Target, a MoaF-like domain-containing protein from Bacillota: MTMYEKLNGKQLEVKYETGAHYRMTYLSENELKWEALSEVAEGEATTGTEPYWAYEVAEGIYHIDWIEQDGMTAAQTVDFNKLQATAFLTWGDESERGGRGKILMHGTITVIG

Starting antibody Fv, heavy-chain and light-chain variable domains: VH: EVQLVESGGGVVQPGGSLRLSCAASGFTLSDDNMHWVRQAPGKGLEWVSVIFETLGVAYYADSVKGRFSISRDDSKNSLYLQMNSLRTEDTALYYCAKEEILGVIRGGHSFSYLDVWGQGTTVTVSS VL: QSVLTQPPSASGTPGQRVTISCSGSSSNIGRNYINWYQQLPGTAPKLLIYSNNKRPSGVPDRFSGSKSGTSASLAISGLQSEDEADYYCAASEIIGRQVFGGGTKLTVL

Structure prediction before any mutation:
């Protein structure tokens, strides 16, 4: 079952330990939209539409990847059984290993709709 | 009004254990990231640990990792620090503190500060 | 390096302007926001400046903060005897870790 089929027109809200809170809409089998539900730092984007790649790695557990136009990369695991998510995000940062800043975040999910 | 009150400090020998408590009032402790910060006599502030409101994930300073354990009890609106294998360098005044998150960087960490501090509880580790 | 470096002491006379520096690296000051805490003798720290240069409610406007590159600065104008305290710069690092400077003891002469 694809992520798009799993959500069946519903939205996914994810709240991370950092205070980051997003509403995710899976628009198709290959495009998602994200919207910030928390206050963001000045100059940060509040929404985006991204091509994504996903598959079900185990029953009710999905891995989702996308790359944003500025090169920020997200690798996410969503567990619908535990209602939890883990996200590994990277971005360009020449001072870091491999020229990439990173963060690993844990969060909870809620299916809306 | 928001308050934090620490307790459980005392005098122990090296290798001993103590459990610190931090009682919160005026807010629901599990809604916020909570921290322990310590201050050795005549020294500066040193961050010790955080427990995140989301999933209760915990992180520690390298100097205490593997010896200290942060936890909370939502029914008592309280934060705890279990301190094991204590060393003389752990002698300090221990504060609990509430984090305030002002915003996030989508590809990074949040910016925040510690907005509410308790008065601290003293731990003395001496042989 | 996750160290924020402050001078251990500073001094001034009433009415003067005093500046306290905070030096770090690109990883802890460069892209981060810097906060400042005031610790009066025998009390817990209290937030003085957040987000580099913003004052919480109740903090007098004679306290100001700034950041440039890998350095941050706290300035106190119109120095008063009640400003005698320890001052700490601080930043958030990865995964909620807080980093404090070594502190600056301000003496009002």
């Amino acid at each position: 079952m694809t992520m798009y089929e799993k959500l069946n027109g519903k939205q996914l809200e994810v709240k991370y330990e950092t205070g980051a809170h997003y509403r995710m809409t899976y628009l198709s089998e290959n495009e998602l939209k994200w919207e910030a539900l928390s206050e963001v730092a000045e100059g940060e984007a509040t929404t985006g539409t991204e091509p994504y790649w996903a598959y079900e790695v185990a029953e009710g557990i999905y891995h989702i990847d996308w790359i944003e136009q500025d090169g920020m990369t997200a690798a996410q695991t969503v567990d619908f059984n535990k209602l939890q998510a883990t996200a590994f995000l990277t971005w360009g940062d020449e001072s870091e290993r491999g020229g990439r800043g990173k963060i690993l975040m844990h969060g909870t999910i809620t299916v809306i709709g | 009004e928001v308050q934090l009150v620490e307790s459980g400090g005392g005098v122990v020998q090296p290798g001993g254990s103590l459990r610190l408590s931090c009682a919160a009032s005026g807010f629901t402790l599990s809604d916020d990231n909570m921290h322990w910060v310590r201050q050795a006599p005549g020294k500066g502030l040193e961050w010790v640990s955080v427990i995140f409101e989301t999933l209760g994930v915990a992180y520690y300073a390298d100097s205490v990792k593997g010896r200290f354990s942060i936890s909370r009890d939502d029914s008592k609106n309280s934060l705890y620090l279990q301190m094991n294998s204590l060393r003389t360098e752990d002698t300090a005044l221990y504060y609990c503190a509430k984090e305030e998150i002002l915003g996030v960087i989508r590809g990074g960490h949040s910016f925040s500060y510690l907005d509410v501090w308790g008065q601290g509880t003293t731990v003395t580790v001496s042989s | 390096q996750s160290v924020l470096t402050q001078p251990p002491s500073a001094s001034g006379t009433p009415g003067q302007r005093v500046t306290i520096s905070c030096s770090g690296s690109s990883s802890n000051i460069g892209r981060n926001y810097i906060n400042w805490y005031q610790q009066l003798p025998g009390t817990a720290p209290k937030l003085l400046i957040y987000s580099n240069n913003k004052r919480p409610s109740g903090v007098p406007d004679r306290f100001s903060g700034s950041k440039s590159g890998t350095s941050a600065s706290l300035a106190i104008s119109g120095l008063q005897s009640e400003d005698e305290a320890d001052y700490y710069c601080a930043a958030s690092e990865i995964i909620g870790r807080q980093v404090f400077g070594g502190g600056t003891k301000l003496t009002v002469l």

The site combines strands and loops of the target. Heavy-chain CDR-H2 lies against target K15, Y16, E17 and the stretch from H106 to T108. CDR-H3 runs past target T18 to A20 and the E39 to E44 loop, and places heavy-chain R106 in a salt bridge with target E68. Light-chain CDR-L3 meets target I103.

Numbering is sequential along each chain, not an antibody scheme. Every structure and outcome here is computed; none comes from measurement. Each mutant is compared with the parent, the best design up to that point.

Mutant 1 makes heavy-chain T54Y and Y59Q in CDR-H2. T54 sits against target Y16, E17 and G107, while Y59 only grazes E17 and H106. The pair is predicted to bind worse and is dropped. The mutant cannot be placed reliably on the target, so its contacts are unknown. Tyrosine may be too large for position 54, but either substitution could be responsible.

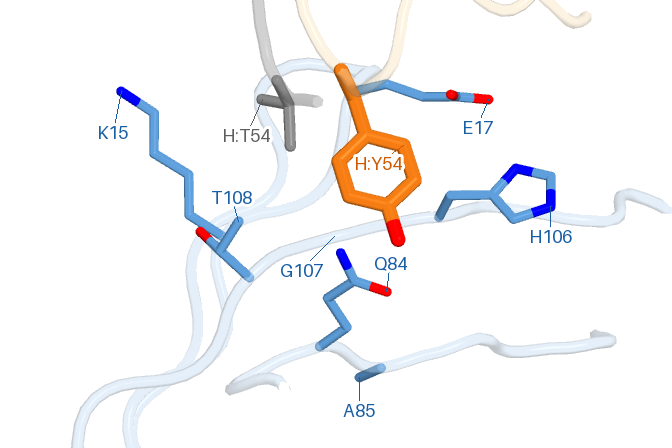
Heavy-chain T54Y, with the old side chain in gray, the new one in orange and target residues, including K15, E17 and G107, in blue. Each close-up shows one of several predicted models, with close polar atoms joined by dashes; the text goes by what most predictions agree on, which may be fewer bonds.

Mutant 2 combines heavy-chain G108S in CDR-H3 with light-chain I94T in CDR-L3. The old residues brush target I103 and K102, respectively. Predicted affinity is about the same, and the parent stays. S108 reaches target W91, while T94 makes no lasting contact; these peripheral changes may be minor or may cancel.

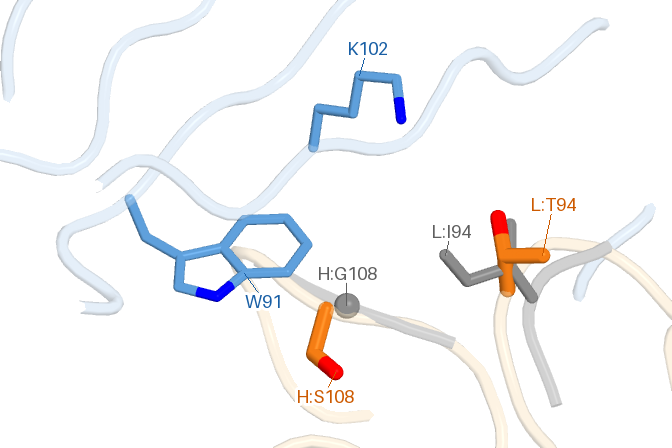
Heavy-chain G108S and light-chain I94T with target W91 and K102.

Mutant 3 is light-chain I95Y, replacing the isoleucine that rests on target I103. It is expected to be a stronger binder and becomes the parent. Y95 keeps that contact, extends to target L104 and hydrogen-bonds to its backbone. Tyrosine probably suits this strand because its ring preserves nonpolar packing while its hydroxyl can reach a backbone polar group.

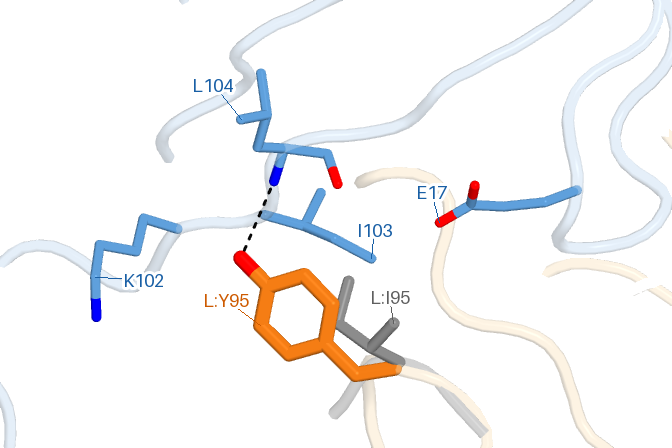
Light-chain I95Y with target K102, I103 and L104.

Mutant 4 pairs heavy-chain G103L with light-chain I94L. G103, in CDR-H3, skims target E39, and I94 now lies against target I103. The computed effect is neutral, so neither is kept. Heavy-chain L103 covers target E39, V40 and A41, and light-chain L94 adds W91, but heavy-chain F111 loses A41. More contact need not mean better predicted binding, perhaps because one side chain displaces another.

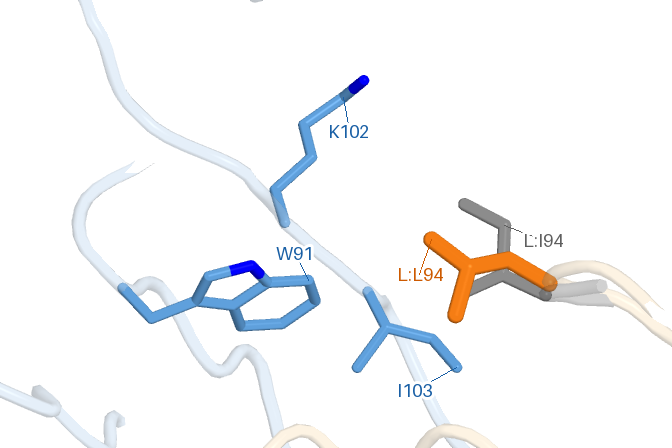
Light-chain I94L with target W91, K102 and I103.

Mutant 5 carries heavy-chain T54N and F111L. T54 contacts target Y16, E17 and G107, and F111, in CDR-H3, contacts A41. Predicted binding hardly moves, and the parent is retained. L111 still meets A41. N54 keeps E17 and trades its other packing for a hydrogen bond to the backbone of target K15, plausibly an even exchange.

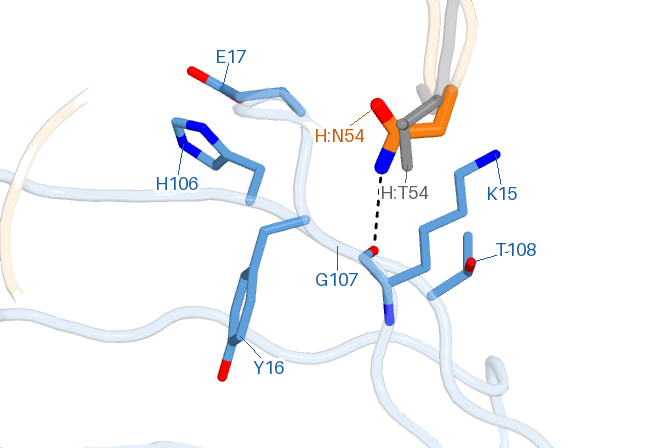
Heavy-chain T54N with target K15, Y16, E17 and G107.

Mutant 6 introduces heavy-chain F52L and G108P. F52, in CDR-H2, leans on target E17, while G108 passes close to T18, L89, I103 and M105. Predicted affinity decreases sharply, and the pair is discarded. No dependable bound structure emerges. Proline restricts the backbone far more than glycine or serine and may distort CDR-H3, although F52L could contribute.

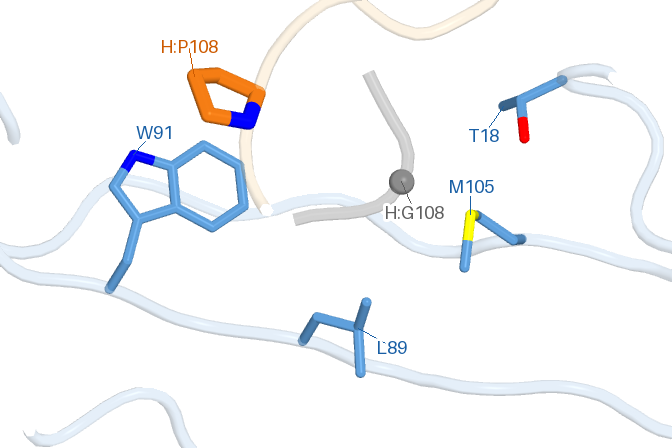
Heavy-chain G108P, laid onto the parent's pose, with target T18, L89, W91 and M105.

Mutant 7 makes heavy-chain T54V and G103A, at the threonine against target Y16, E17 and G107 and the glycine near E39. The combination is computed to be favorable and is carried forward. V54 retains the threonine's contacts and adds target K15, while A103 meets E39, V40 and A41. Each substitution adds a methyl group, in valine's case in place of a hydroxyl, and may improve the fit with little crowding. Their contributions cannot be separated.

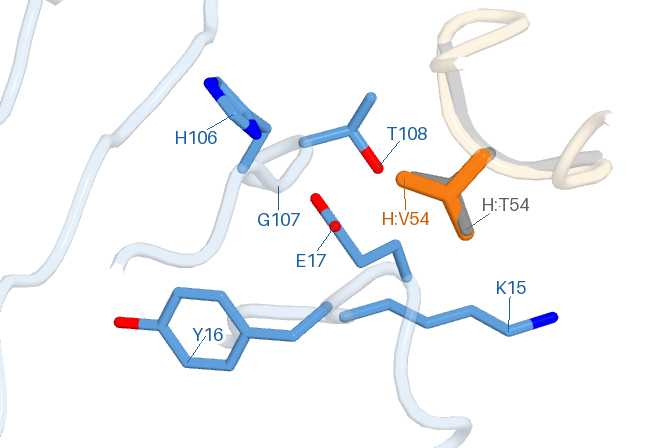
Heavy-chain T54V with target K15, Y16, E17 and G107.

Mutant 8 has heavy-chain V57I in CDR-H2, with L102T, I105N and G107R in CDR-H3. V57 contacts target H106, L102 grazes E39, I105 contacts E44, and G107 lies loosely beside M72, L89, W91 and I103. The set is predicted to boost binding and becomes the parent. I57, T102 and N105 keep their predecessors' partners, while R107 lies against target W91. Light-chain Y33 gains a hydrogen bond to the backbone of target E42, and heavy-chain A103 loses A41. Filling the space beside W91 is a plausible benefit, but credit belongs to the whole set.

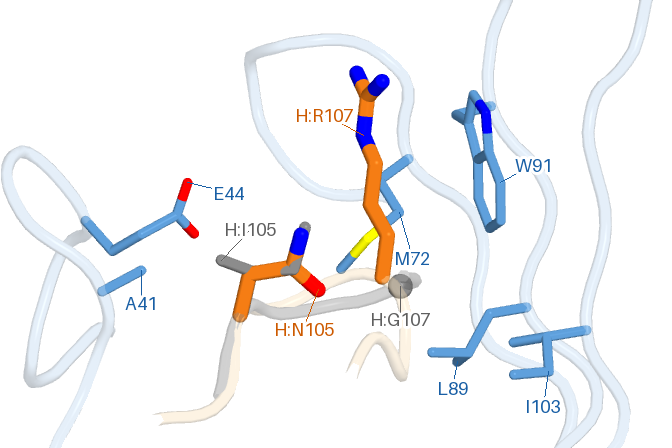
Heavy-chain G107R and I105N with target E44, M72 and W91.

Mutant 9 combines heavy-chain E53D, V54N, R106E and S110N. E53 forms a salt bridge with target K15, V54 contacts K15 to E17 and G107, and S110 hydrogen-bonds to the backbone of T18. R106 touches target Y22, W34 and M72, hydrogen-bonds to Y22 and E44, and pairs with E68. This mutant is expected to be a weaker binder and is set aside. The shorter D53 scarcely reaches K15, N54 exchanges packing for hydrogen bonds to K15 and T108, and N110 touches T18 without bonding to it. E106 puts a negative charge beside target E68. That repulsion is a likely cause, though it is not tested alone.

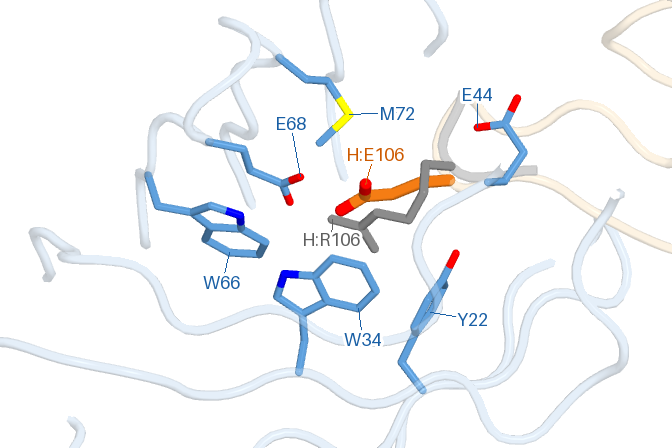
Heavy-chain R106E with target Y22, W34, E44, E68 and M72.

Mutant 10 makes heavy-chain V54H, Y59T and N105L, plus light-chain Y95M. V54 sits against target K15 to E17 and G107, Y59 now hydrogen-bonds to E17, and N105 touches E44. Light-chain Y95 contacts target I103 and bonds to L104. The mutant is predicted to bind much worse and is not kept. H54 and T59 hold no stable contact, and M95 keeps I103 but loses the hydrogen bond. L105 adds target A41, but heavy-chain A103 loses E39 and light-chain Y33 loses E42. The decline probably reflects several losses together.

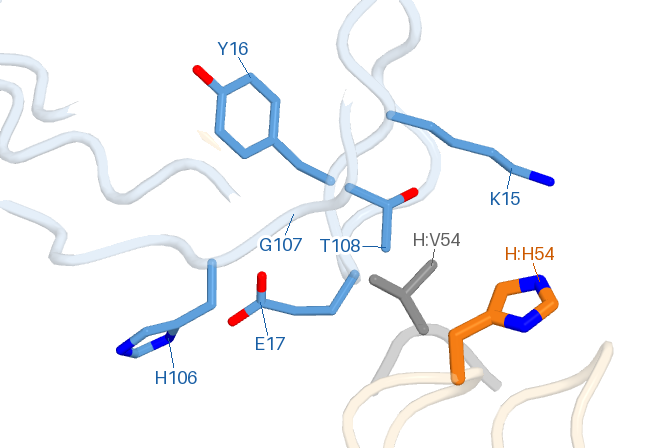
Heavy-chain V54H with target K15, Y16, E17 and G107.

Mutant 11 is heavy-chain I57H, changing a residue that rests on target H106. Predicted affinity is essentially unchanged, so I57 stays. H57 keeps H106 and hydrogen-bonds to target E17, but heavy-chain Y59 loses its own bond to E17. One donor seems simply to replace another.

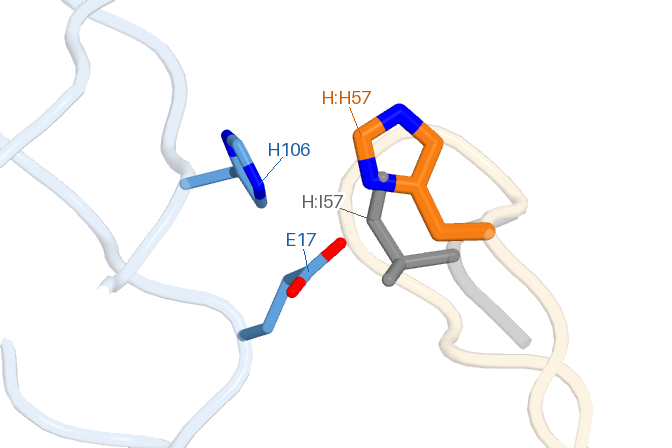
Heavy-chain I57H with target E17 and H106.

Mutant 12 pairs heavy-chain F52M and R107Y, whose old side chains contact target E17 and W91, respectively. Predicted affinity increases, making this the new parent. M52 keeps E17, and Y107 spans target M72 and W91. Neighbors shift too: heavy-chain Y59, V104 and R106 gain packing against target E17, T18 and E44, while N105, R106 and F111 lose E44, W34 and A41, respectively. An aromatic ring may suit the methionine and tryptophan surface better than arginine does, though F52M may share the credit.

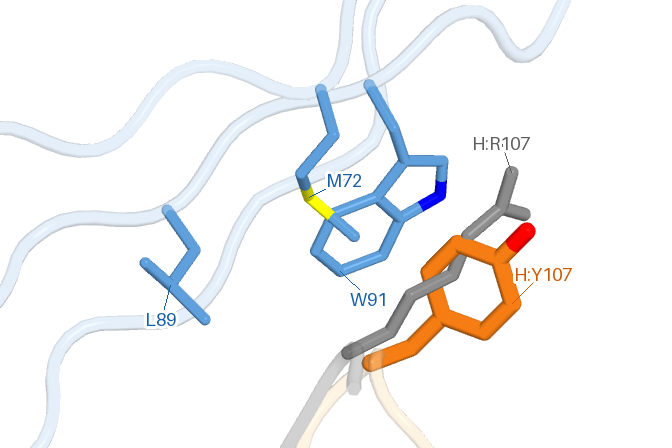
Heavy-chain R107Y with target M72, L89 and W91.

Mutant 13 carries heavy-chain V54N and Y59W. V54 contacts target K15 to E17 and G107, while Y59 both lies against E17 and hydrogen-bonds to it. The pair is computed to be strongly unfavorable, and the parent stands. N54 keeps only a bond to the K15 backbone, and W59 hardly reaches E17. Heavy-chain L55, I57 and V104 also lose contacts, despite gains by heavy-chain F111 and light-chain Y33. Asparagine was tolerated in place of threonine in mutant 5, so the cost may lie in giving up valine's packing, tyrosine's bond, or both.

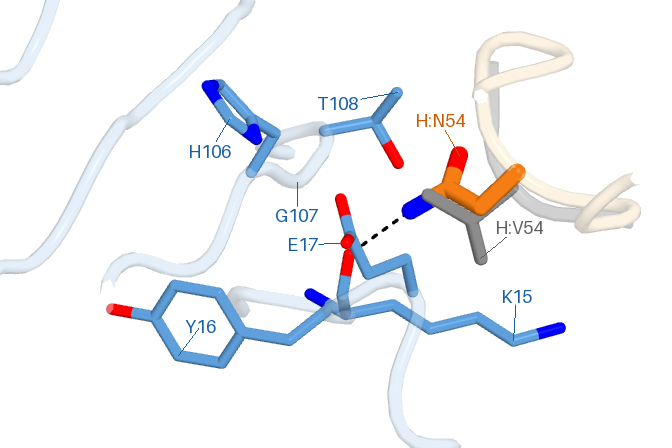
Heavy-chain V54N with target K15, Y16, E17 and G107.

Mutant 14 combines heavy-chain I57K with light-chain Y95I. I57 now contacts target E17 and H106, and Y95 engages I103 and the L104 backbone. These substitutions are predicted to diminish binding and are dropped. K57 only brushes its partners, forming no salt bridge with E17, and I95 merely grazes target T18. Reversing the gain of mutant 3 probably explains at least part of the decline.

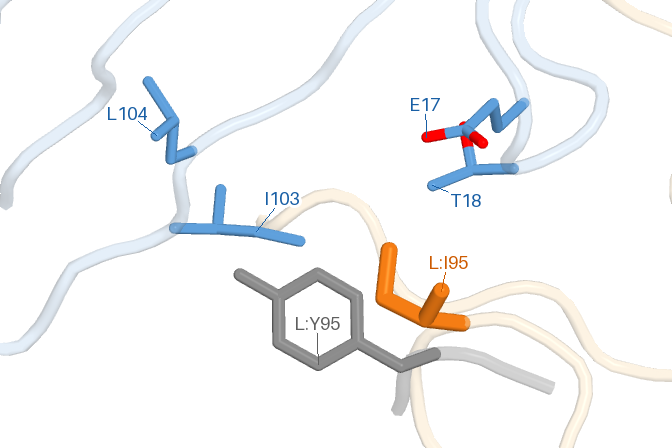
Light-chain Y95I with target T18, I103 and L104.

Mutant 15 is heavy-chain V104S. The valine's side chain lies over target T18, G19 and A20, while its backbone hydrogen-bonds to the backbones of E39 and A41. Predicted affinity decreases, so V104 remains. Serine keeps the backbone bonds but loses the packing, although heavy-chain N105 regains target E44. This single substitution suggests that the nonpolar side chain matters in its own right.

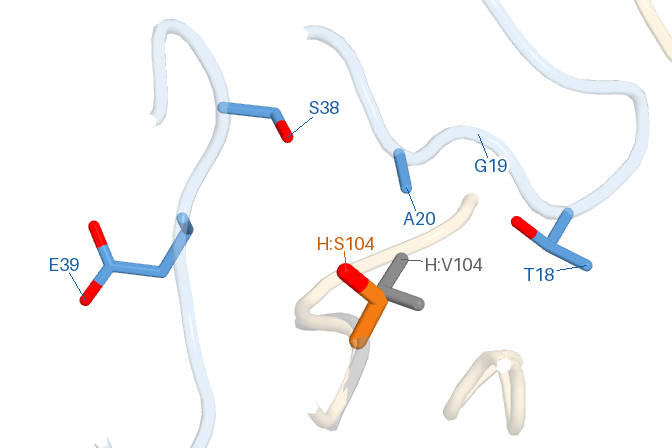
Heavy-chain V104S with target T18, G19, A20 and E39.

Mutant 16 is heavy-chain E53S, at the glutamate paired with target K15. It is expected to bind about as well as the parent, which is retained. S53 has no persistent target contact. The salt bridge apparently contributes little, perhaps because water competes for both charges.

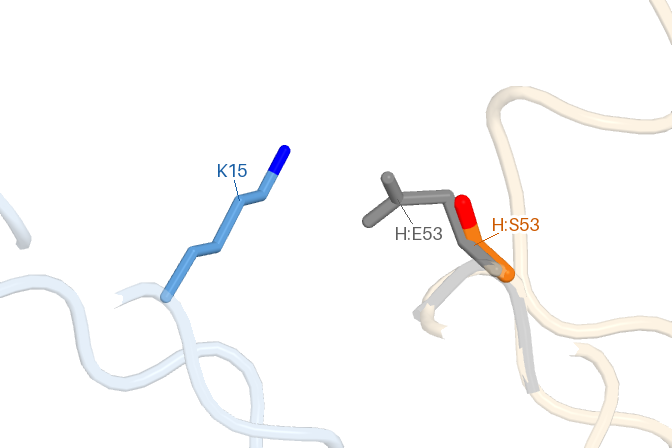
Heavy-chain E53S with target K15.

Mutant 17 is heavy-chain I57M, replacing the isoleucine against target E17 and H106. The substitution is computed to be neutral and is not adopted. Methionine keeps both contacts, suggesting that this position accepts several shapes.

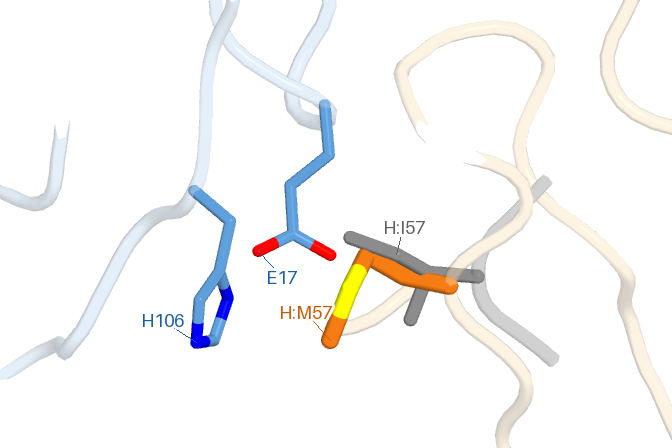
Heavy-chain I57M with target E17 and H106.

The best design overall is mutant 12, which is predicted to bind far better than the starting antibody and has a confidently modelled interface. It carries heavy-chain F52M, T54V, V57I, L102T, G103A, I105N and G107Y, with light-chain I95Y.

Its sequence: VH: EVQLVESGGGVVQPGGSLRLSCAASGFTLSDDNMHWVRQAPGKGLEWVSVIMEVLGIAYYADSVKGRFSISRDDSKNSLYLQMNSLRTEDTALYYCAKEEITAVNRYGHSFSYLDVWGQGTTVTVSS VL: QSVLTQPPSASGTPGQRVTISCSGSSSNIGRNYINWYQQLPGTAPKLLIYSNNKRPSGVPDRFSGSKSGTSASLAISGLQSEDEADYYCAASEIYGRQVFGGGTKLTVL

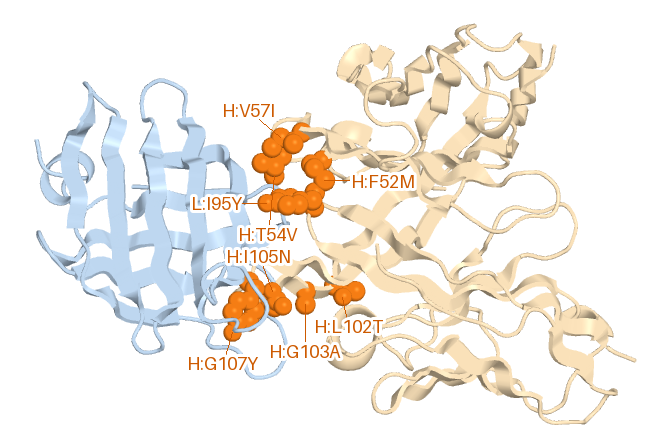
The whole final complex, with the target in pale blue, the antibody in pale orange and side chains that differ from the start as orange spheres.

For this target, the predictions favor nonpolar packing combined with hydrogen bonds to the target's backbone. The clearest cases, each tested alone, are light-chain tyrosine 95 against target I103 and L104, and heavy-chain valine 104 over T18 to A20. Evidence from combined substitutions favors, on the heavy chain, compact valine at 54, tyrosine at 59 bonding to target E17, small alanine at 103 and an aromatic ring at 107 against M72 and W91. It also favors arginine at 106, which pairs with target E68 and D70 in the final design. Heavy-chain L55 and S110 complete the interface at target H106 to T108 and at T18, though neither is tested alone.

Heavy-chain 53 can give up its salt bridge, and 57 tolerates histidine or methionine. The predictions argue against serine at heavy-chain 104 and against losing light-chain Y95. Less certainly, they disfavor large rings at heavy-chain 54, replacing Y59, a negative charge at 106 and proline at 108.